Target, a DUF488 domain-containing protein from Alcaligenaceae: MTDVRIKRVYEEPTHTDGFRVLVDRLWPRGVRKEDLPHDLWCKALAPSPDLRRWFGHKADHWDKFRDAYQHELNATDKQQAMQDLAKQAANAGYRRITLLYAARDPKLNHAVILATVLRHHVLAD

Starting nanobody: QLQLVESGGGLVQAGGSMRLSCAASRNIRDYTVGWHRQAPGKQRELVAKIYRKTPLYADSVKGRFTISRDNTKNTVYLQMNSLKVEDTAVYYCAATKYTSFPVYWGQGTQVTVSS

Predicted complex (target, then binder):
């Protein structure tokens, strides 16, 4: 079973990260391309711009953000993108996917939600 | 399509050195290129990978192996020093481009380290 982790883009890369996937819509501010090893940049799985803007990292918006983002991930194209991501990681020889994100809050960010969805609904087999 | 051809493997005594090459059929500037190895009866494991100029190494090879790239030759190298019997494996080159789906693999090259 493929393991799923999250890691902030500013943390040190390690080989145990496995398949490194950037899941932000925009390239992280202040990060040179040479300084962010990544195997895949998957913009398609980031929250919609309107949802991200509405959330604004406000803690009292978290439950509704989680529900709305989970709903976005149910779309056929998002489900296909998650299946493709899992296939790419496996084909590249990895048993771990590390989702890379830029947001400051380690708990209240979209990568936490995406990791849970991947873990329970795409990679559970 | 991207084709990868490994070379440089062979037989070497423990403590020795060997350099593997992975020649690509086209420009690999935007690819993450890595070396994986598979010993008999074991699962294939990542040895080292490089994106642009940033390498990552498995703990078992840190300080002994160096991955590098020469974009003018579309080639990635693995310099292996202080070789151990445990390094014996078939070594495979793999490349992924962050915007494309397929992973490209070479055919592999055997490295045998004798005691």
């Amino acid at each position: 079973m493929t393991d799923v982790r999250i890691k902030r883009v500013y943390e040190e890369p390690t080989h145990t990260d496995g398949f490194r996937v950037l899941v932000d819509r925009l390239w992280p501010r202040g990060v040179r391309k040479e300084d962010l090893p990544h195997d895949l940049w998957c913009k398609a799985l980031a929250p919609s711009p309107d949802l991200r803007r509405w959330f604004g990292h406000k803690a009292d918006h978290w439950d509704k953000f989680r529900d709305a983002y989970q709903h976005e991930l149910n779309a056929t194209d998002k489900q296909q993108a998650m299946q493709d991501l899992a296939k790419q990681a496996a084909n590249a020889g990895y048993r771990r996917i590390t989702l890379l994100y830029a947001a400051r809050d380690p708990k209240l960010n979209h990568a936490v939600i995406l990791a849970t969805v991947l873990r329970h609904h795409v990679l559970a087999d | 399509q991207l084709q990868l051809v490994e070379s440089g493997g062979g037989l070497v005594q423990a403590g020795g050195s060997m350099r593997l090459s992975c020649a690509a059929s086209r420009n690999i500037r935007d690819y993450t290129v890595g070396w994986h190895r598979q010993a008999p009866g074991k699962q294939r494991e990542l040895v080292a990978k490089i994106y642009r100029k940033t390498p990552l190494y498995a703990d078992s090879v840190k300080g002994r192996f160096t991955i590098s790239r020469d974009n003018t030759k579309n080639t990635v190298y693995l310099q292996m020093n202080s070789l151990k019997v445990e390094d014996t494996a078939v070594y495979y080159c793999a490349a992924t481009k962050y915007t494309s789906f397929p992973v490209y693999w070479g055919q592999g090259t055997q490295v045998t380290v004798s005691s």

The site included the target's P13 to H15 loop, the stretch from E34 to W41, and a helix carrying Q88, N91 and A92 that led into Y94 and R95. The binder's CDR2 lay against the loop and E34 to D39, while CDR3 reached H38 to W41 and the helix. Numbering is sequential along each chain, not an antibody scheme. Every structure and effect on binding here was computed, not measured.

## Variant 1: position 101

The short version for F to D at position 101: worse predicted binding than the parent sequence, meaning the best design so far. In CDR3, F101 had rested against target K87 and Q88, with a backbone hydrogen bond to Q88. The variant could not be placed reliably, and a small charged group may suit that spot poorly.

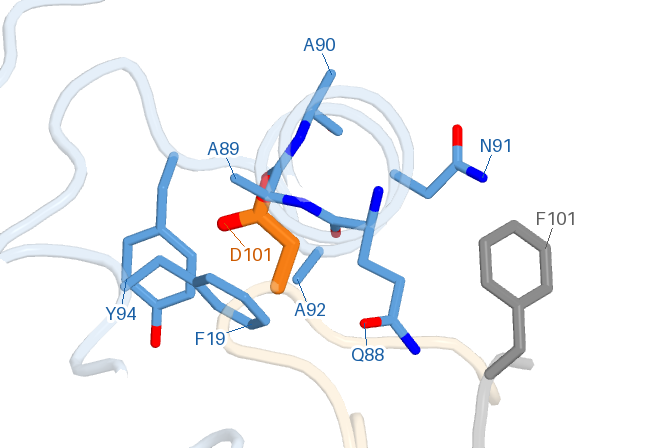
F to D at position 101, overlaid on the parent pose near target Q88, N91 and A92, with the old side chain gray, the new one orange and target residues blue. Here and below, any dashes link polar atoms that lie close in one sampled model; the description keeps to bonds found in a majority of the models.

## Variant 2: position 32

With T to W at position 32, predicted affinity fell behind the parent sequence. This CDR1 threonine had hydrogen bonded to the backbone of target H38. No dependable binding mode emerged for tryptophan, which was perhaps too bulky.

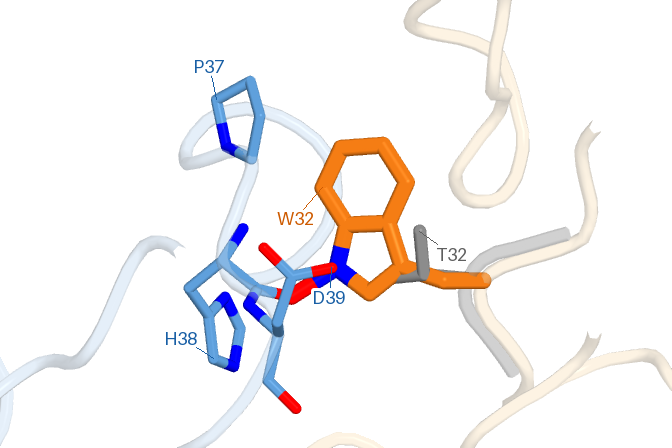
T to W at position 32, beside target P37, H38 and D39.

## Variant 3: position 56

For L to D at position 56, the prediction was a loss of affinity. The CDR2 leucine had leaned on target P13 and T14. The new geometry was uncertain, but a carboxylate is plausibly a poor partner for a proline ring.

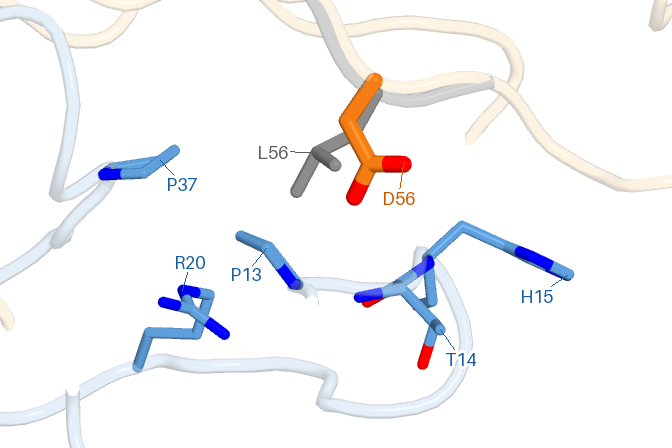
L to D at position 56, overlaid on the parent pose near target P13, T14 and P37.

## Variant 4: position 56

The variant with L to V at position 56 was expected to bind less tightly than the parent sequence. Its placement was unresolved. Valine is nonpolar but shorter, so it may have struggled to reach target P13 and T14.

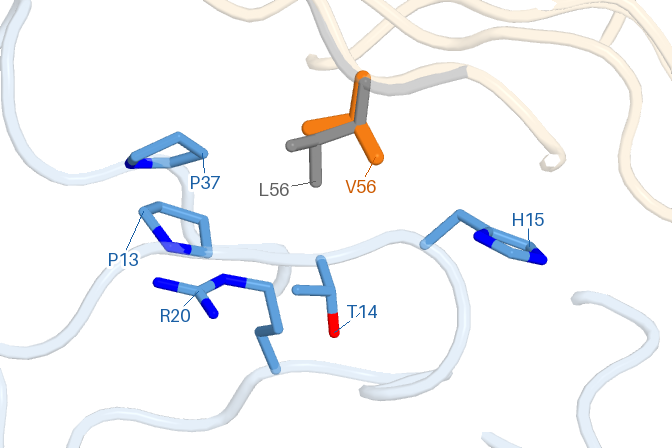
L to V at position 56, overlaid on the parent pose near target P13, T14 and P37.

## Variant 5: position 57

In short, Y to R at position 57 was predicted to weaken binding. CDR2's Y57 had hydrogen bonded to target H15 through its own backbone, which arginine could also offer. With no trustworthy model of the new complex, the loss went unexplained.

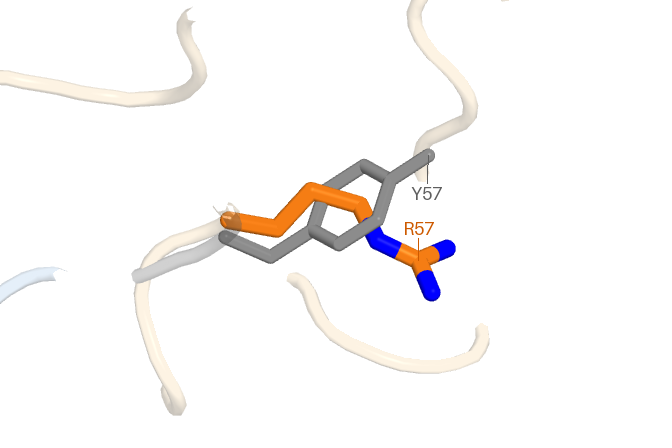
Y to R at position 57, with no target residue near enough to draw.

## Variant 6: position 101

After F to T at position 101, computed affinity trailed the parent sequence. The variant had no well-defined fit. Threonine, small and polar, probably could not replace the broad surface the ring had presented to target K87 and Q88.

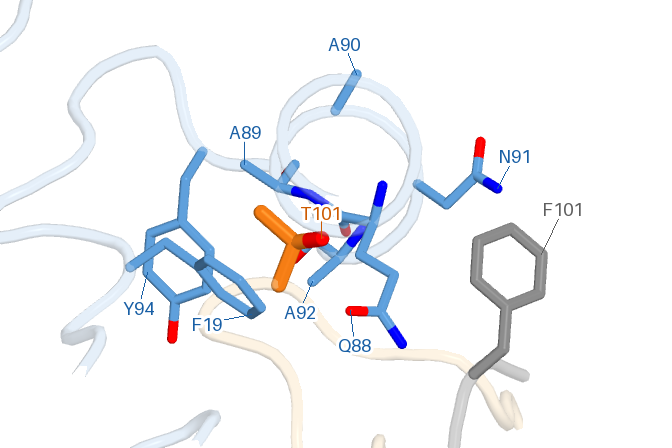
F to T at position 101, overlaid on the parent pose near target Q88, N91 and A92.

## Variant 7: position 98

Y to F at position 98 gave a predicted drop in affinity. In CDR3, Y98 had touched target H38, L40 and W41 and shared a backbone-to-backbone hydrogen bond with W41. Only a hydroxyl was removed, yet the placement became unreliable, and the old contacts did not show why.

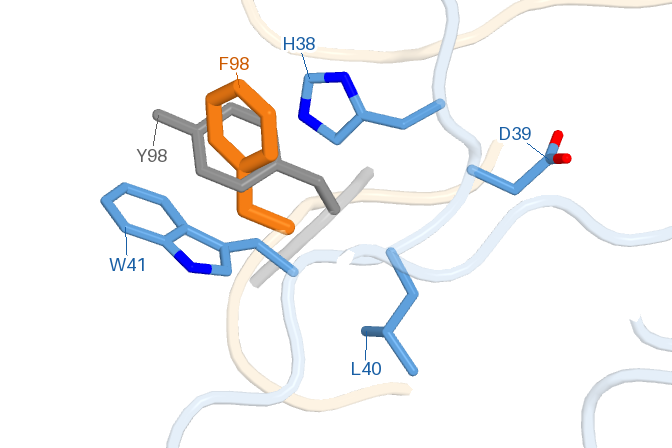
Y to F at position 98, beside target H38, L40 and W41.

## Variant 8: position 98

The variant with Y to P at position 98 was predicted to bind far more tightly than the parent sequence. Proline stopped packing against target W41 but kept the backbone bond to it, along with the H38 and L40 contacts. Elsewhere, binder K49 gained packing against target Y94, binder F101 against target L40, and binder V103 against target Q88. Proline restricts the backbone, so it may have held CDR3 in a shape that suited the site. This became the parent sequence.

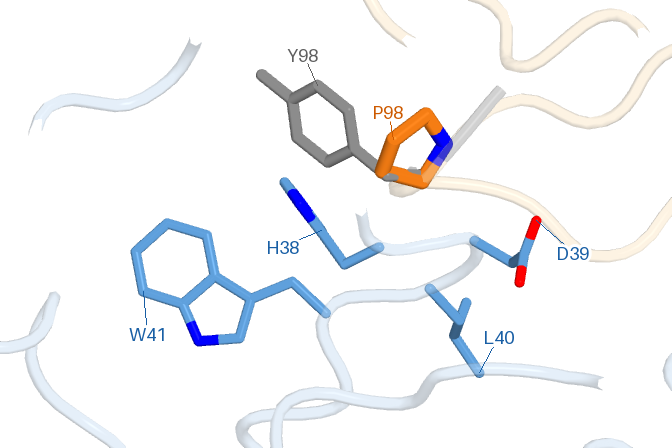
Y to P at position 98, beside target H38, L40 and W41.

## Variant 9: position 32

The short version for T to Y at position 32: much worse predicted binding. Where threonine had bonded to the backbone of target H38, tyrosine left no convincing arrangement. A second aromatic faring badly here suggested limited room.

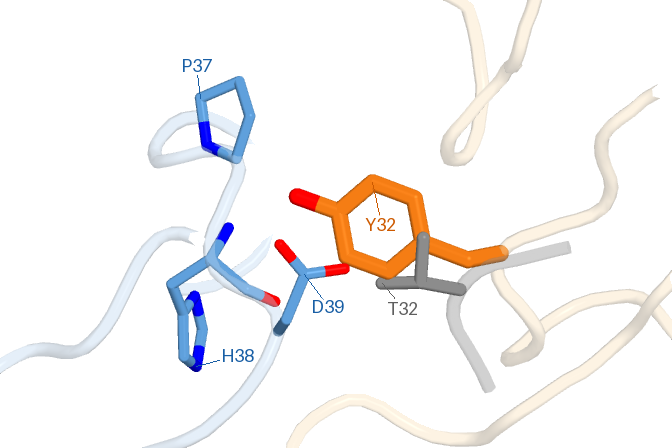
T to Y at position 32, beside target P37, H38 and D39.

## Variant 10: position 58

With A to S at position 58, modelled affinity came out about even with the parent sequence. Both CDR2 residues touched target H15, and the added hydroxyl found no hydrogen bond to the target. Alanine stayed.

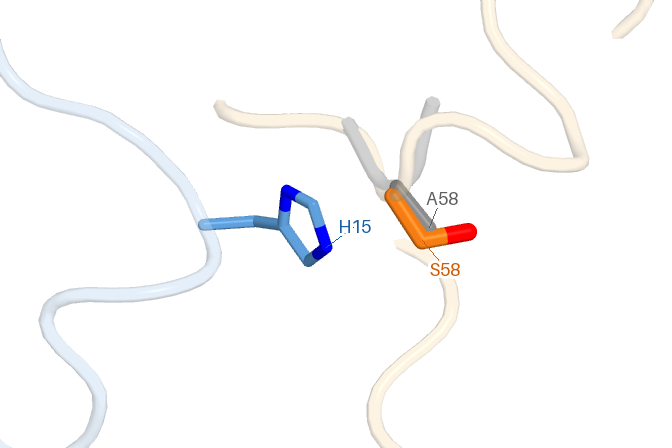
A to S at position 58, beside target H15.

## Variant 11: position 52

For R to M at position 52, little change in affinity was predicted. Methionine kept this CDR2 position against target E34 and removed a positive charge near target K33, while binder V103 lost touch with target Q88. Any relief from repulsion may have been small or offset, and the swap was not kept.

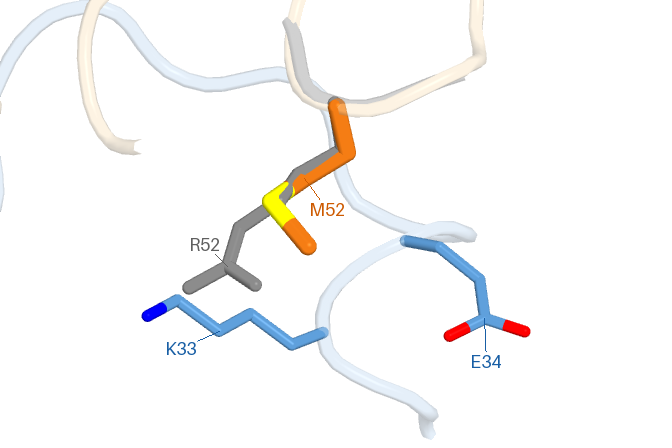
R to M at position 52, beside target K33 and E34.

## Variant 12: position 56

The variant with L to I at position 56 was expected to bind more tightly than the parent sequence. Isoleucine retained target P13 and T14 and also reached H15 and P37, although binder Y57 lost its backbone bond to target H15. Given the valine and aspartate results on the earlier parent, the spot seemed to favor leucine's size and nonpolar character with different branching. The swap was carried forward.

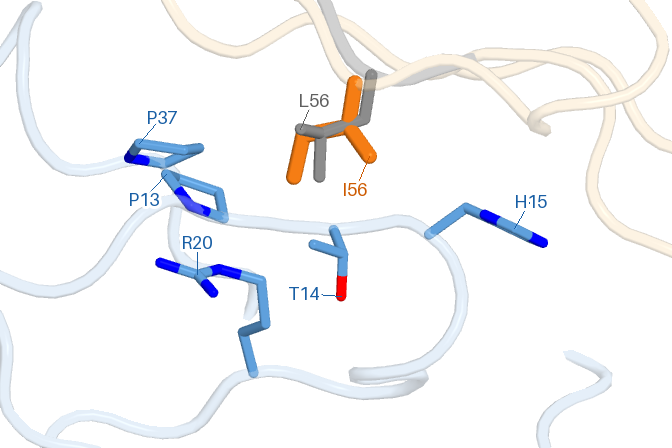
L to I at position 56, beside target P13, T14, H15 and P37.

## Variant 13: position 102

In short, P to D at position 102 was predicted to strengthen binding. The CDR3 proline had only grazed target Q88, whereas aspartate hydrogen bonded to it through the binder backbone. Binder T96 also gained a hydrogen bond to target D39, and binder F101 reached target L85. The benefit may have come from freeing the backbone of proline's ring more than from adding charge. D102 joined the parent sequence.

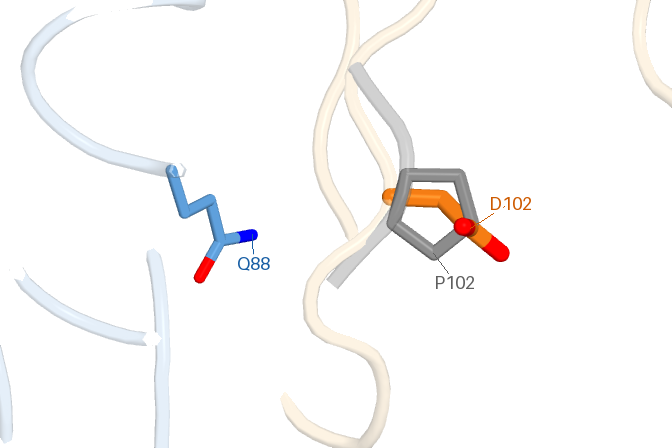
P to D at position 102, beside target Q88.

## Variant 14: position 101

After F to R at position 101, predicted affinity came out behind the parent sequence. By now the ring nestled among target L40, A81, D84, L85 and Q88. Arginine kept L40 and Q88 and bonded to the A81 backbone, but gave up the other packing. Target Q88 also lost its hydrogen bonds to the binder backbone at 101 and 102, and its contact with binder V103. A charged tip probably suited this partly nonpolar patch poorly.

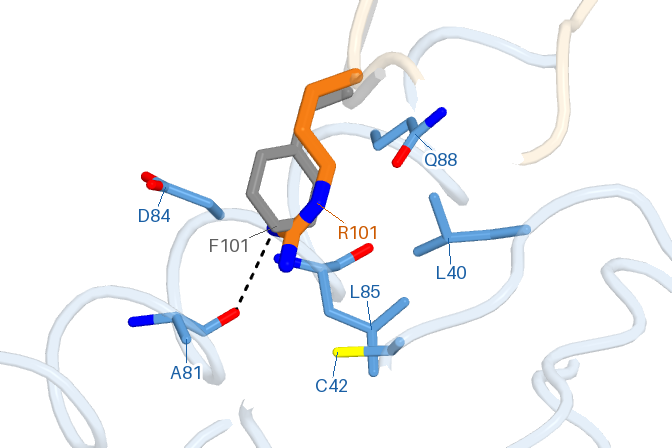
F to R at position 101, among target L40, A81, D84, L85 and Q88.

## Variant 15: position 51

Y to W at position 51 left predicted affinity essentially unchanged. Tryptophan kept this CDR2 position against target P37 and H38, reached E34, and hydrogen bonded to the backbones of target K33 and L36. Why the extra contacts brought no gain was unclear, and tyrosine stayed.

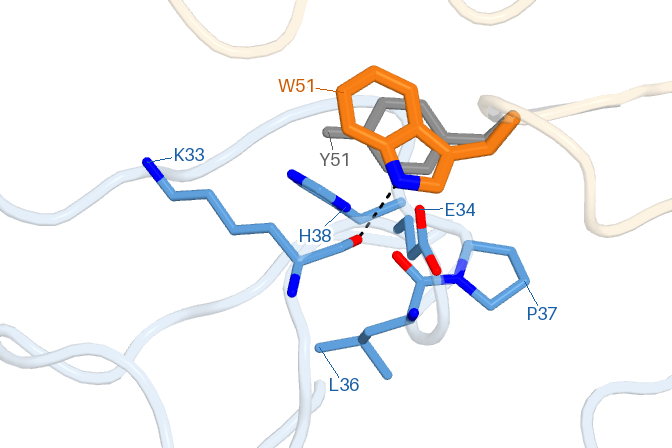
Y to W at position 51, beside target K33, E34, L36, P37 and H38.

## Variant 16: position 101

The variant with F to L at position 101 was expected to bind about as well as the parent sequence. Leucine touched only target D84 and Q88, but kept its backbone bond to Q88. Binder D102 and V103 lost their links to target Q88, as with arginine, so those losses alone hardly explained arginine's result. A sizeable hydrophobic residue seemed sufficient, though F101 was retained.

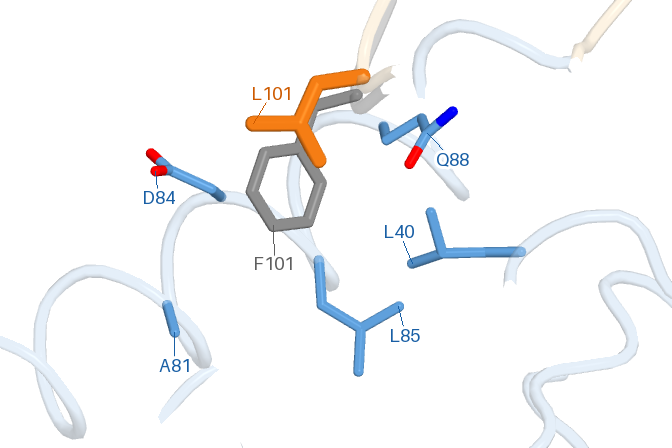
F to L at position 101, among target L40, A81, D84, L85 and Q88.

## Variant 17: position 51

The short version for Y to I at position 51: no real change in predicted binding. Isoleucine still met target P37 and H38, suggesting a ring was optional. Binder T32, L46 and R52 lost their respective contacts with target H38, Y94 and E34 at no evident cost. The swap was not kept.

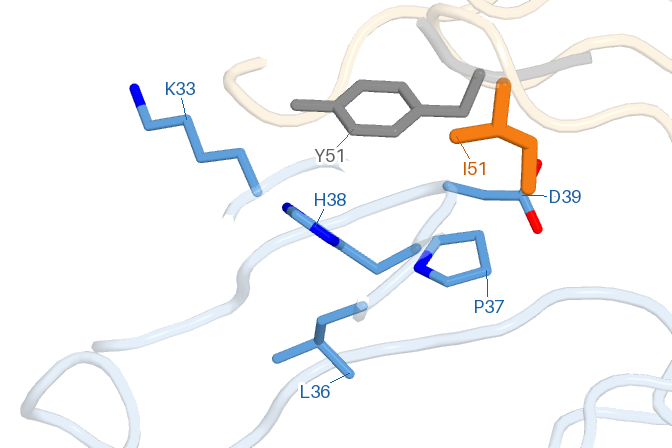
Y to I at position 51, beside target L36, P37 and H38.

## Variant 18: position 52

With R to Y at position 52, computed affinity was roughly level with the parent sequence. Tyrosine lay against target K33 and E34 without the charge repulsion, and binder Y51 picked up target L36. As with methionine, removing the charge seemed to matter little, so arginine stayed.

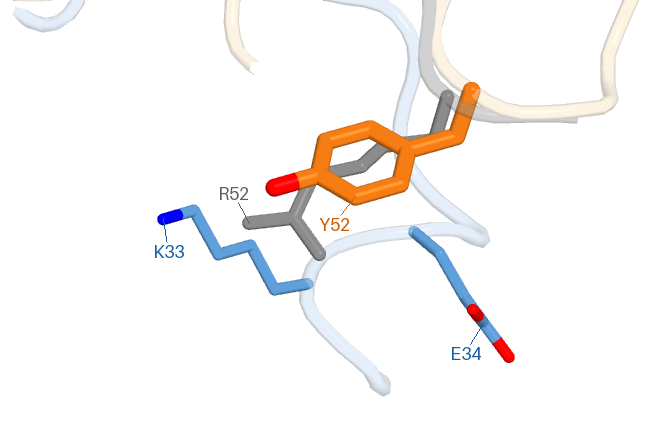
R to Y at position 52, beside target K33 and E34.

## What the predictions favored

The best design combined Y to P at position 98, L to I at position 56 and P to D at position 102, and was predicted to bind far better than the start.

Final sequence: QLQLVESGGGLVQAGGSMRLSCAASRNIRDYTVGWHRQAPGKQRELVAKIYRKTPIYADSVKGRFTISRDNTKNTVYLQMNSLKVEDTAVYYCAATKPTSFDVYWGQGTQVTVSS

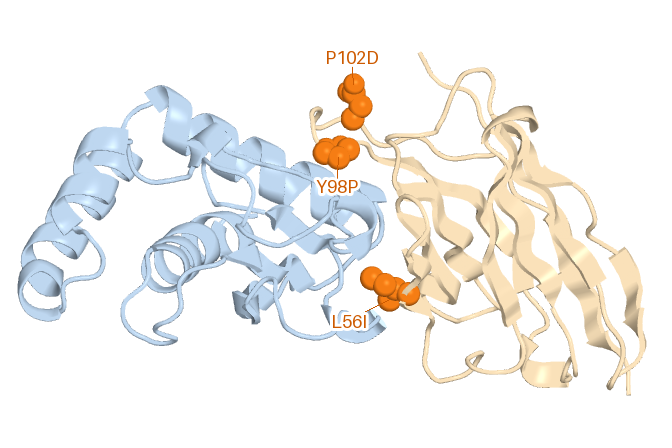
The final complex, with the target pale blue, the binder pale orange and side chains that differ from the start as orange spheres.

In CDR3, the predictions favored proline at 98 against target H38 and L40, aspartate over proline at 102, and a sizeable hydrophobe, F or L, at 101. Backbone hydrogen bonds tied this loop to target W41 and Q88. In CDR2, the predictions favored isoleucine at 56, bridging the target's P13 to H15 loop and P37. Binder positions 51, 52 and 58 tolerated the swaps tried without improving.

Binder K49 formed a salt bridge with target D39, and framework residues Q43, L46 and W105 engaged the target's N91 to R95 stretch, but none was varied, so their importance remained untested. The predictions argued against bulky aromatics in place of binder T32, valine or aspartate at 56, arginine at 57, phenylalanine at 98, and charged or small polar side chains at 101.